Side-chain changes in a minibinder against a Tox-PL-2 domain-containing protein

The target is a Tox-PL-2 domain-containing protein from Cyanobacteriota.

Target sequence: MIETDFEIYLYLKIGGQLSTLSLDQSSLDEIREEIAKIASLYGVFQCVECSQAIKEFLTVKNVHGKQIKLDLERQDLPWSVIYDLRRQQQIATNGYHQGISITIDEQEIVFDNIDCSGVNRQEWLQNLTSPTLELGIGSFKIIEEEF

Starting binder sequence: NRREGETEEEYRERIERAVLEVFKRWILRSLEVFRDAAVEYLELLGRDDDAEEVRRVFREAKRRLDEHPEEFGGVGEGYLEYQAAIREIVRRGQ

A model of the two together, with the target as the first chain:
């Protein structure tokens, strides 16, 4: 994957935050950092590839989690896209998105190609919207697959 | 929220117009955010002519969004084409 100065600028400006892990890291902190490295290799519209790569890494590490798929059931409307409120960006054109969650300290933390360092599930869902969700006439169909 | 006397078809058309309005607003904002990032980047490098070319690309994308919004969602490639065009402007000057 080619990273230009512009792509780095975009990442810093509208993508995500870089964080420094403390020297007092646990094995879960190492796993989160490696997930973030993996997820950072995938662009905005590459949620499927990102989730597959994270799932494969976690499977090798014998870490259980969930693949979480979000789907807007109104696929007959071309306007059923997914929008990230914090970044003010369209992240899916077809009303479909997914991420990988693991449980850390009794909290479900979701990682995707957008929030590479993970966010709790409630924040993840609250930040993603669609025109039908804004109008109160739609909702995500949520499909979870344990691994 | 079907109105009194409104047929099912009239209700669906009204809802579709409302959904389209929200869609256009959000896509326009997405185009603006990407434009601004590219323009800021190019202007920091002193590449002001390239930044103006980015603004022209944005104006055409906005016109396409207004006239052919379906190109920016579903199977449409308008959003990806927009970002690719701006990335090409940035790349050419490196």

All structures here, and all effects of changes on binding, are computed rather than measured.

The first mutant combines p.Ser30Val and p.Gly74Ala. Binder Ser30, in helix 1, hydrogen-bonds to the backbone of target Gln88 and Gln90, while the binder's loop residue Gly74 uses its backbone to bond to target Pro78 and Thr93. The pair is predicted to be strongly deleterious. No reliable binding arrangement emerges, so the new contacts are unknown, although either position may lack room for a larger side chain.

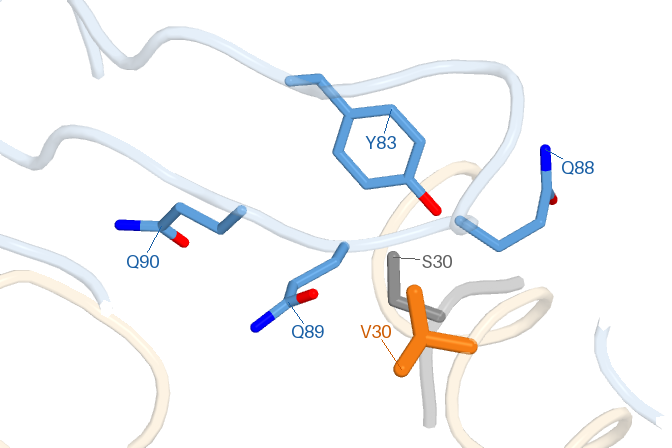
The p.Ser30Val change, with the old side chain in gray, the new one in orange, and target Tyr83, Gln88, Gln89 and Gln90 in blue. The close-ups each come from a single predicted structure, whose polar contacts are dashed; the discussion ignores those that don't recur across predictions.

The change p.Glu16Phe replaces a helix 1 glutamate that only grazes target Leu77 and Trp79. It is predicted to be neutral, and the starting design is retained. The phenylalanine rests against target Trp79, but this contact is perhaps too peripheral to matter.

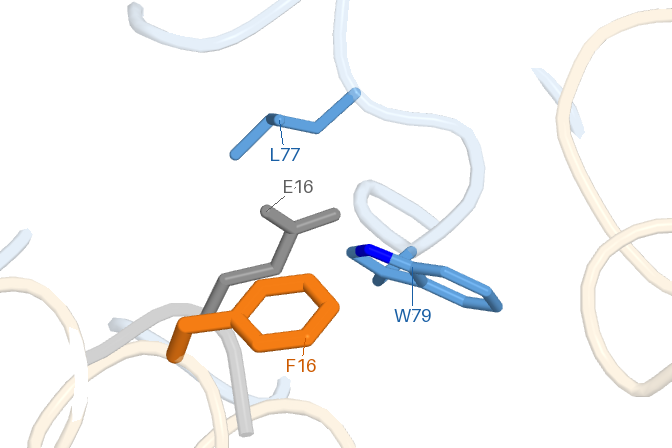
The p.Glu16Phe change beside target Leu77 and Trp79.

Next, p.Ala18Glu is paired with p.Gly73Val. Binder Ala18, in helix 1, touches target Leu135, and binder Gly73, in the loop, hardly reaches target Pro78, Val81 and Thr93. Predicted affinity is higher, making this the best design so far. Glu18 keeps the alanine's partner, while Val73 settles against target Trp79 and Thr93, and the binder's Gly74 backbone gains a hydrogen bond to target Gln90. Some other hydrogen bonds are lost. The valine plausibly fills a gap with nonpolar surface, although the two changes cannot be credited separately.

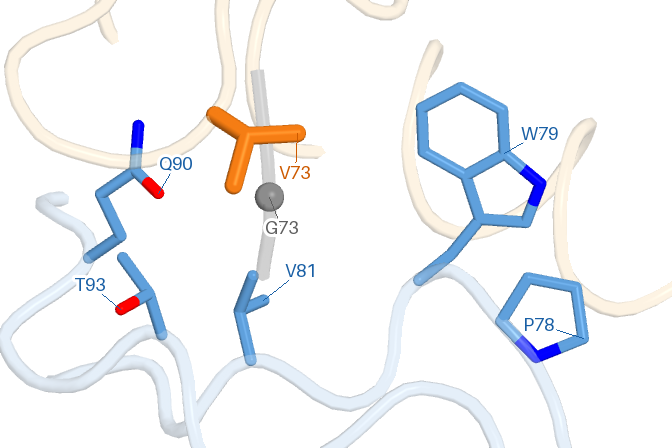
The p.Gly73Val change among target Pro78, Trp79, Val81, Gln90 and Thr93.

Onto this design go p.Glu40Leu and p.Phe72Leu. Binder Glu40, in helix 1, forms a hydrogen bond with target Tyr9 and a salt bridge with target Lys13; in the loop, the backbone of binder Phe72 bonds to target Gln90. The modelled interaction gets weaker, and both changes are dropped. Neither leucine holds a lasting contact with the target. Leucine cannot replace a carboxylate's polar interactions, which may account for part of the loss.

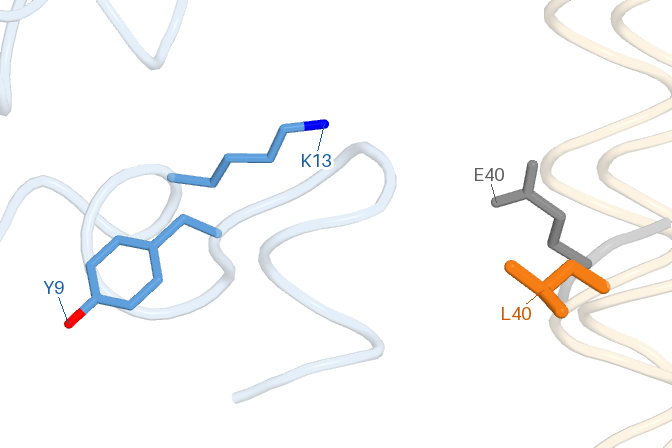
The p.Glu40Leu change beside target Tyr9 and Lys13.

Another mutant carries p.Leu20Ile and p.Val73Lys. Binder Leu20, in helix 1, lies against target Trp79, and binder Val73 touches both that ring and target Thr93. The mutant scores below the best design so far and is set aside. Both new residues reach Trp79, but Lys73 loses Thr93. A flexible, charged chain probably fills this space less well than a compact valine.

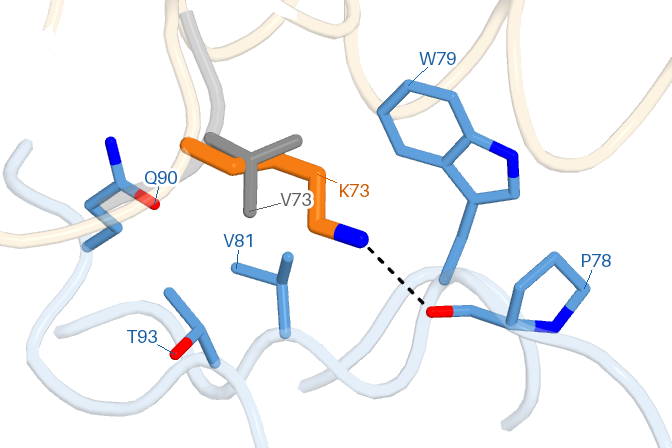
The p.Val73Lys change among target Pro78, Trp79, Val81, Gln90 and Thr93.

The single change p.Ser30Trp removes a serine that now hydrogen-bonds to target Tyr83 and the backbone of target Gln88. It is predicted to destabilize the complex greatly. The tryptophan leans on target Gln89 and makes neither bond, and binder Glu18 and Val19 lose contacts farther along the helix. The bulky ring seems to disturb how the helix sits, and the serine stays.

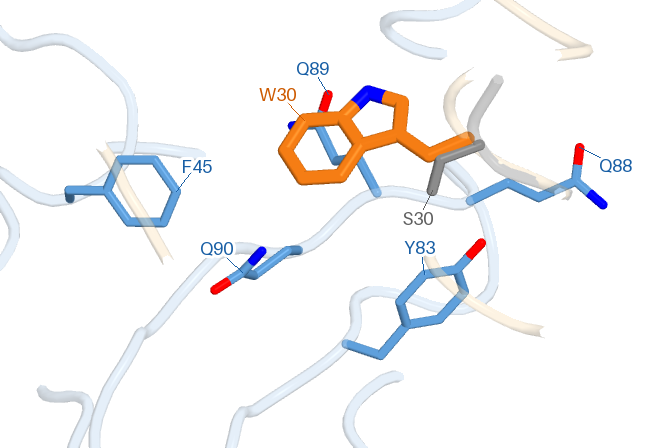
The p.Ser30Trp change with target Phe45, Tyr83, Gln88, Gln89 and Gln90.

The same serine is replaced in p.Ser30Tyr, together with p.Phe72His at the loop position whose backbone bonds to target Gln90. Predicted affinity is far lower, so neither is kept. His72 preserves the backbone bond, whereas Tyr30 merely brushes target Gln88. Valine, tryptophan and tyrosine at binder position 30 have all accompanied large predicted losses, suggesting a need for a small hydrogen-bonding residue.

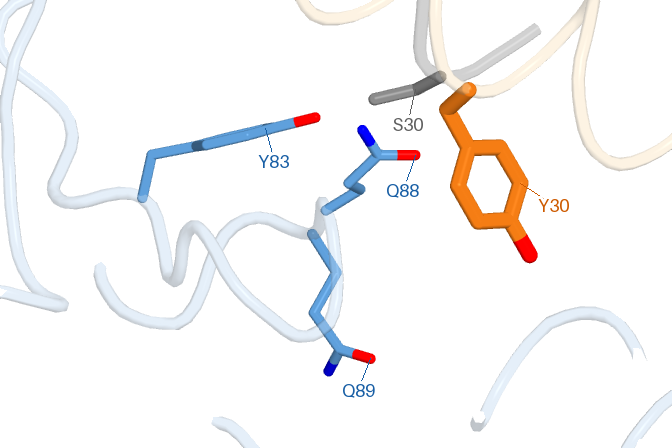
The p.Ser30Tyr change beside target Tyr83, Gln88 and Gln89.

In p.Arg12Gln, the helix 1 arginine being replaced forms a salt bridge with target Asp76 and bonds to its backbone, but also lies near target Arg74. The mutant scores level with the best design so far, which stands. Gln12 has no persistent target contact. Losing an attraction and relieving a repulsion may roughly cancel.

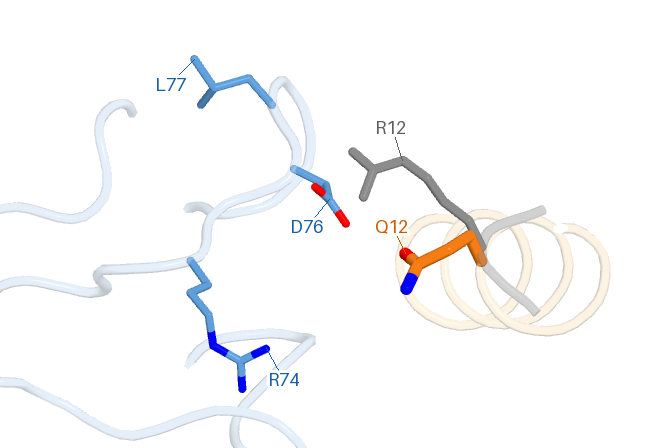
The p.Arg12Gln change near target Arg74, Asp76 and Leu77.

The change p.Leu20Ile returns, now with p.Val75Leu. Binder Leu20 contacts target Trp79, and binder Val75, in the loop, contacts target Phe45. This combination is predicted to be beneficial, and both changes are carried forward. Ile20 reaches target Pro78 as well as Trp79, while Leu75 remains on Phe45. A closer hydrophobic fit is the likely reason, perhaps because the longer leucine covers the aromatic ring better, but this mutant cannot apportion the gain.

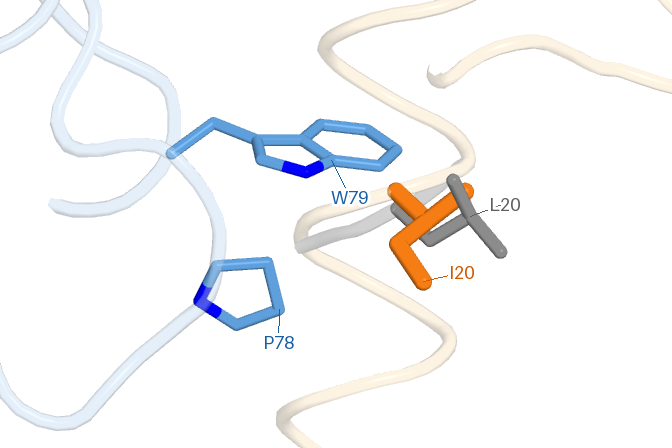
The p.Leu20Ile change beside target Pro78 and Trp79.

The next pair is p.Ile27Tyr and p.Tyr79His. Binder Ile27, in helix 1, rests on target Gln90, while binder Tyr79, in helix 3, has no consistent target partner at this stage. The pair is predicted to destabilize the complex and is discarded. Tyr27 only skims target Tyr83 and Gln90, and His79 finds no steady partner either. A flat ring may fit position 27 less snugly than a branched aliphatic chain.

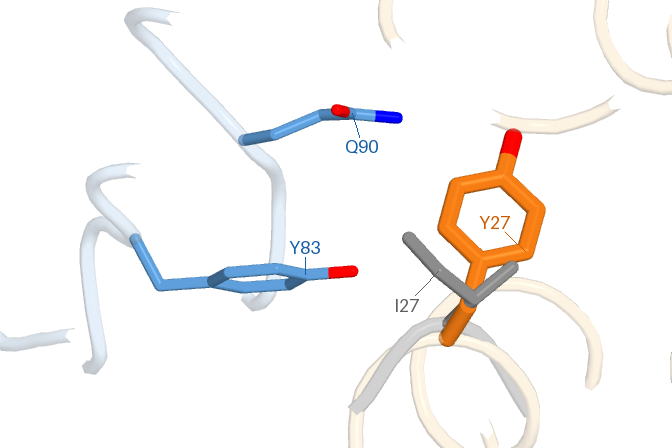
The p.Ile27Tyr change beside target Tyr83 and Gln90.

With p.Ile20Leu and p.Val73Ala, two binder residues that touch target Trp79 change together. Ile20 also contacts target Pro78, and Val73 contacts target Thr93. The modelled interaction gets much weaker, and the best design so far is unchanged. Both new residues keep only Trp79, and the backbone bond from binder Phe72 to target Gln90 disappears. Alanine may be too small to seat the loop, though its effect is not isolated.

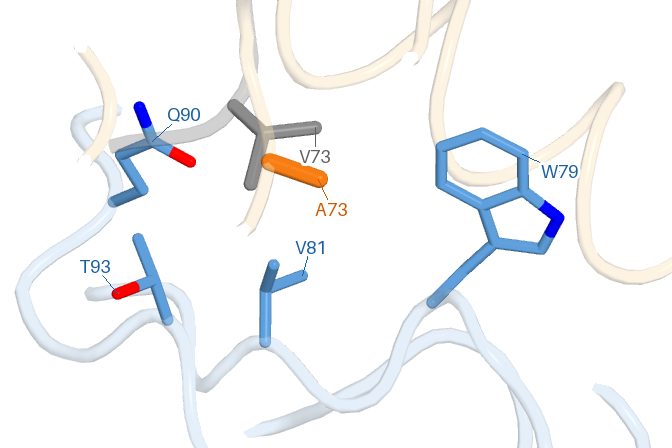
The p.Val73Ala change among target Trp79, Val81, Gln90 and Thr93.

Two helix 1 changes follow, p.Ala37Gln and p.Glu40Ala. Binder Ala37 lies just within reach of target Phe6, Tyr9, Leu10 and Lys13, and binder Glu40 bonds to Tyr9 and Lys13. Predicted affinity is lower, and the mutant is not adopted. Gln37 now presses against target Leu10 and Lys13, but Ala40 scarcely meets Tyr9. The added packing apparently fails to make up for the lost hydrogen bond and salt bridge.

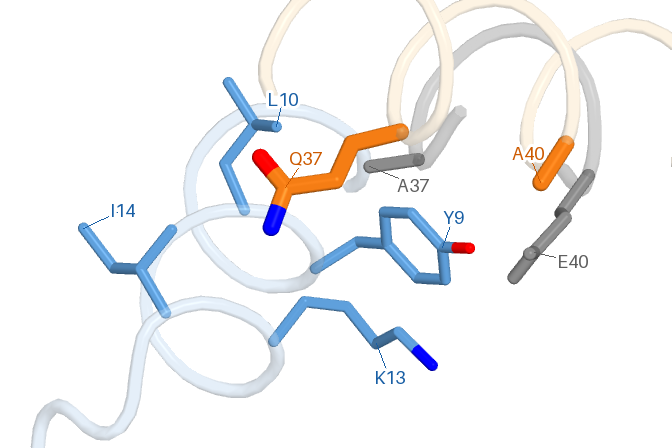
The p.Ala37Gln and p.Glu40Ala changes with target Tyr9, Leu10, Lys13 and Ile14.

The change p.Trp26Leu replaces a helix 1 tryptophan that spans target Tyr83, Thr129, Ser130, Pro131 and Glu134 and hydrogen-bonds to that glutamate. It is predicted to stabilize the complex and joins the best design so far. Leu26 keeps only Tyr83 and Pro131, but binder Ser30 now nestles against Tyr83 and bonds to it through its own backbone. The smaller residue may let the helix settle closer, so that a better fit outweighs a broader contact.

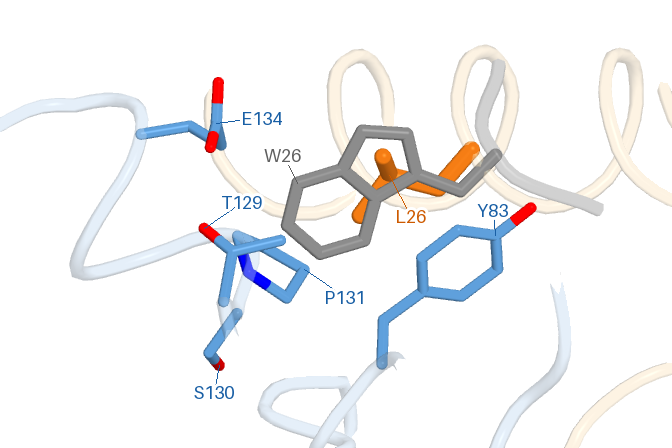
The p.Trp26Leu change with target Tyr83, Thr129, Ser130, Pro131 and Glu134.

On this background, p.Ile20Leu is made alone, at a point when binder Ile20 touches only target Trp79. The change is predicted to be neutral, so isoleucine remains. Leucine contacts the same ring, and the two isomers appear interchangeable here. This suggests that the earlier paired results owed more to binder positions 73 and 75, although the backgrounds differ.

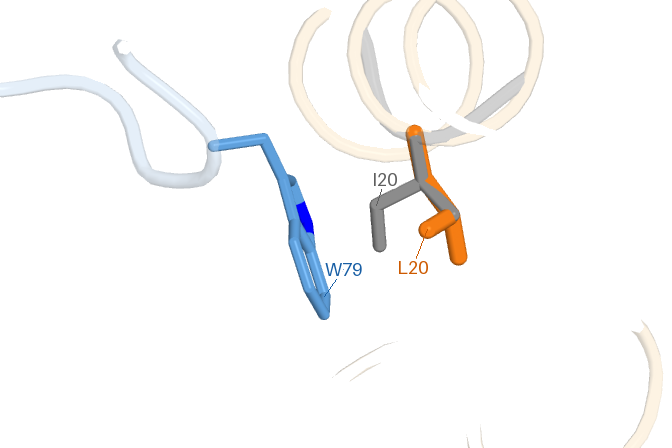
The p.Ile20Leu change beside target Trp79.

A further mutant joins p.Val33Thr to p.Glu40Leu. Binder Val33, in helix 1, sits against target Ile14 and Gln88, while binder Glu40 still engages target Tyr9 and Lys13. The combination is predicted to be deleterious and is left out. Thr33 retains both of the valine's partners, but Leu40 makes only glancing contact with those of the glutamate. Every mutant lacking Glu40 scores below its parent, which points to its polar bonds, though each also carries a second change.

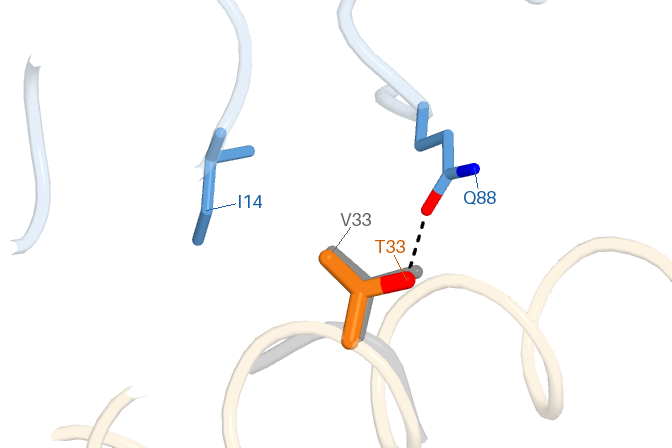
The p.Val33Thr change beside target Ile14 and Gln88.

The best design overall carries p.Ala18Glu, p.Leu20Ile, p.Trp26Leu, p.Gly73Val and p.Val75Leu. It scores far above the starting design, and its interface is predicted with confidence.

Final binder sequence: NRREGETEEEYRERIEREVIEVFKRLILRSLEVFRDAAVEYLELLGRDDDAEEVRRVFREAKRRLDEHPEEFVGLGEGYLEYQAAIREIVRRGQ

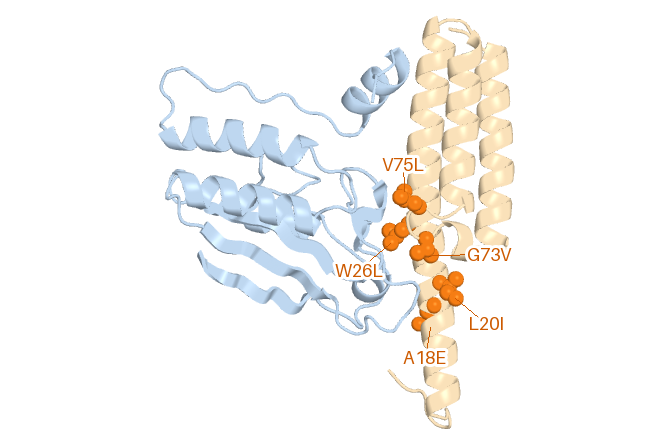
The whole final complex, with the target in pale blue, the binder in pale orange and the side chains that differ from the start as orange spheres.

Against this target, the predictions favor a long helix and a loop that together set nonpolar side chains around target Trp79. Binder Val19, Phe23 and either isoleucine or leucine at position 20 meet that ring from the helix. In the loop, the favored designs have valine at 73, rather than glycine, alanine or lysine, and leucine at 75 against target Phe45, though neither choice is tested alone. Binder Phe34, Ala38, Tyr41 and Val90 cover target Phe6, but are never varied.

Along the binder's helix, the predictions prefer leucine to tryptophan at 26 and, less certainly, isoleucine to tyrosine at 27. They also favor two polar anchors: a small serine at 30, next to target Tyr83 and Gln88, and a glutamate at 40, paired with target Tyr9 and Lys13. The changes to avoid are those that remove this carboxylate, shrink or charge position 73 or, most clearly, add bulk at position 30.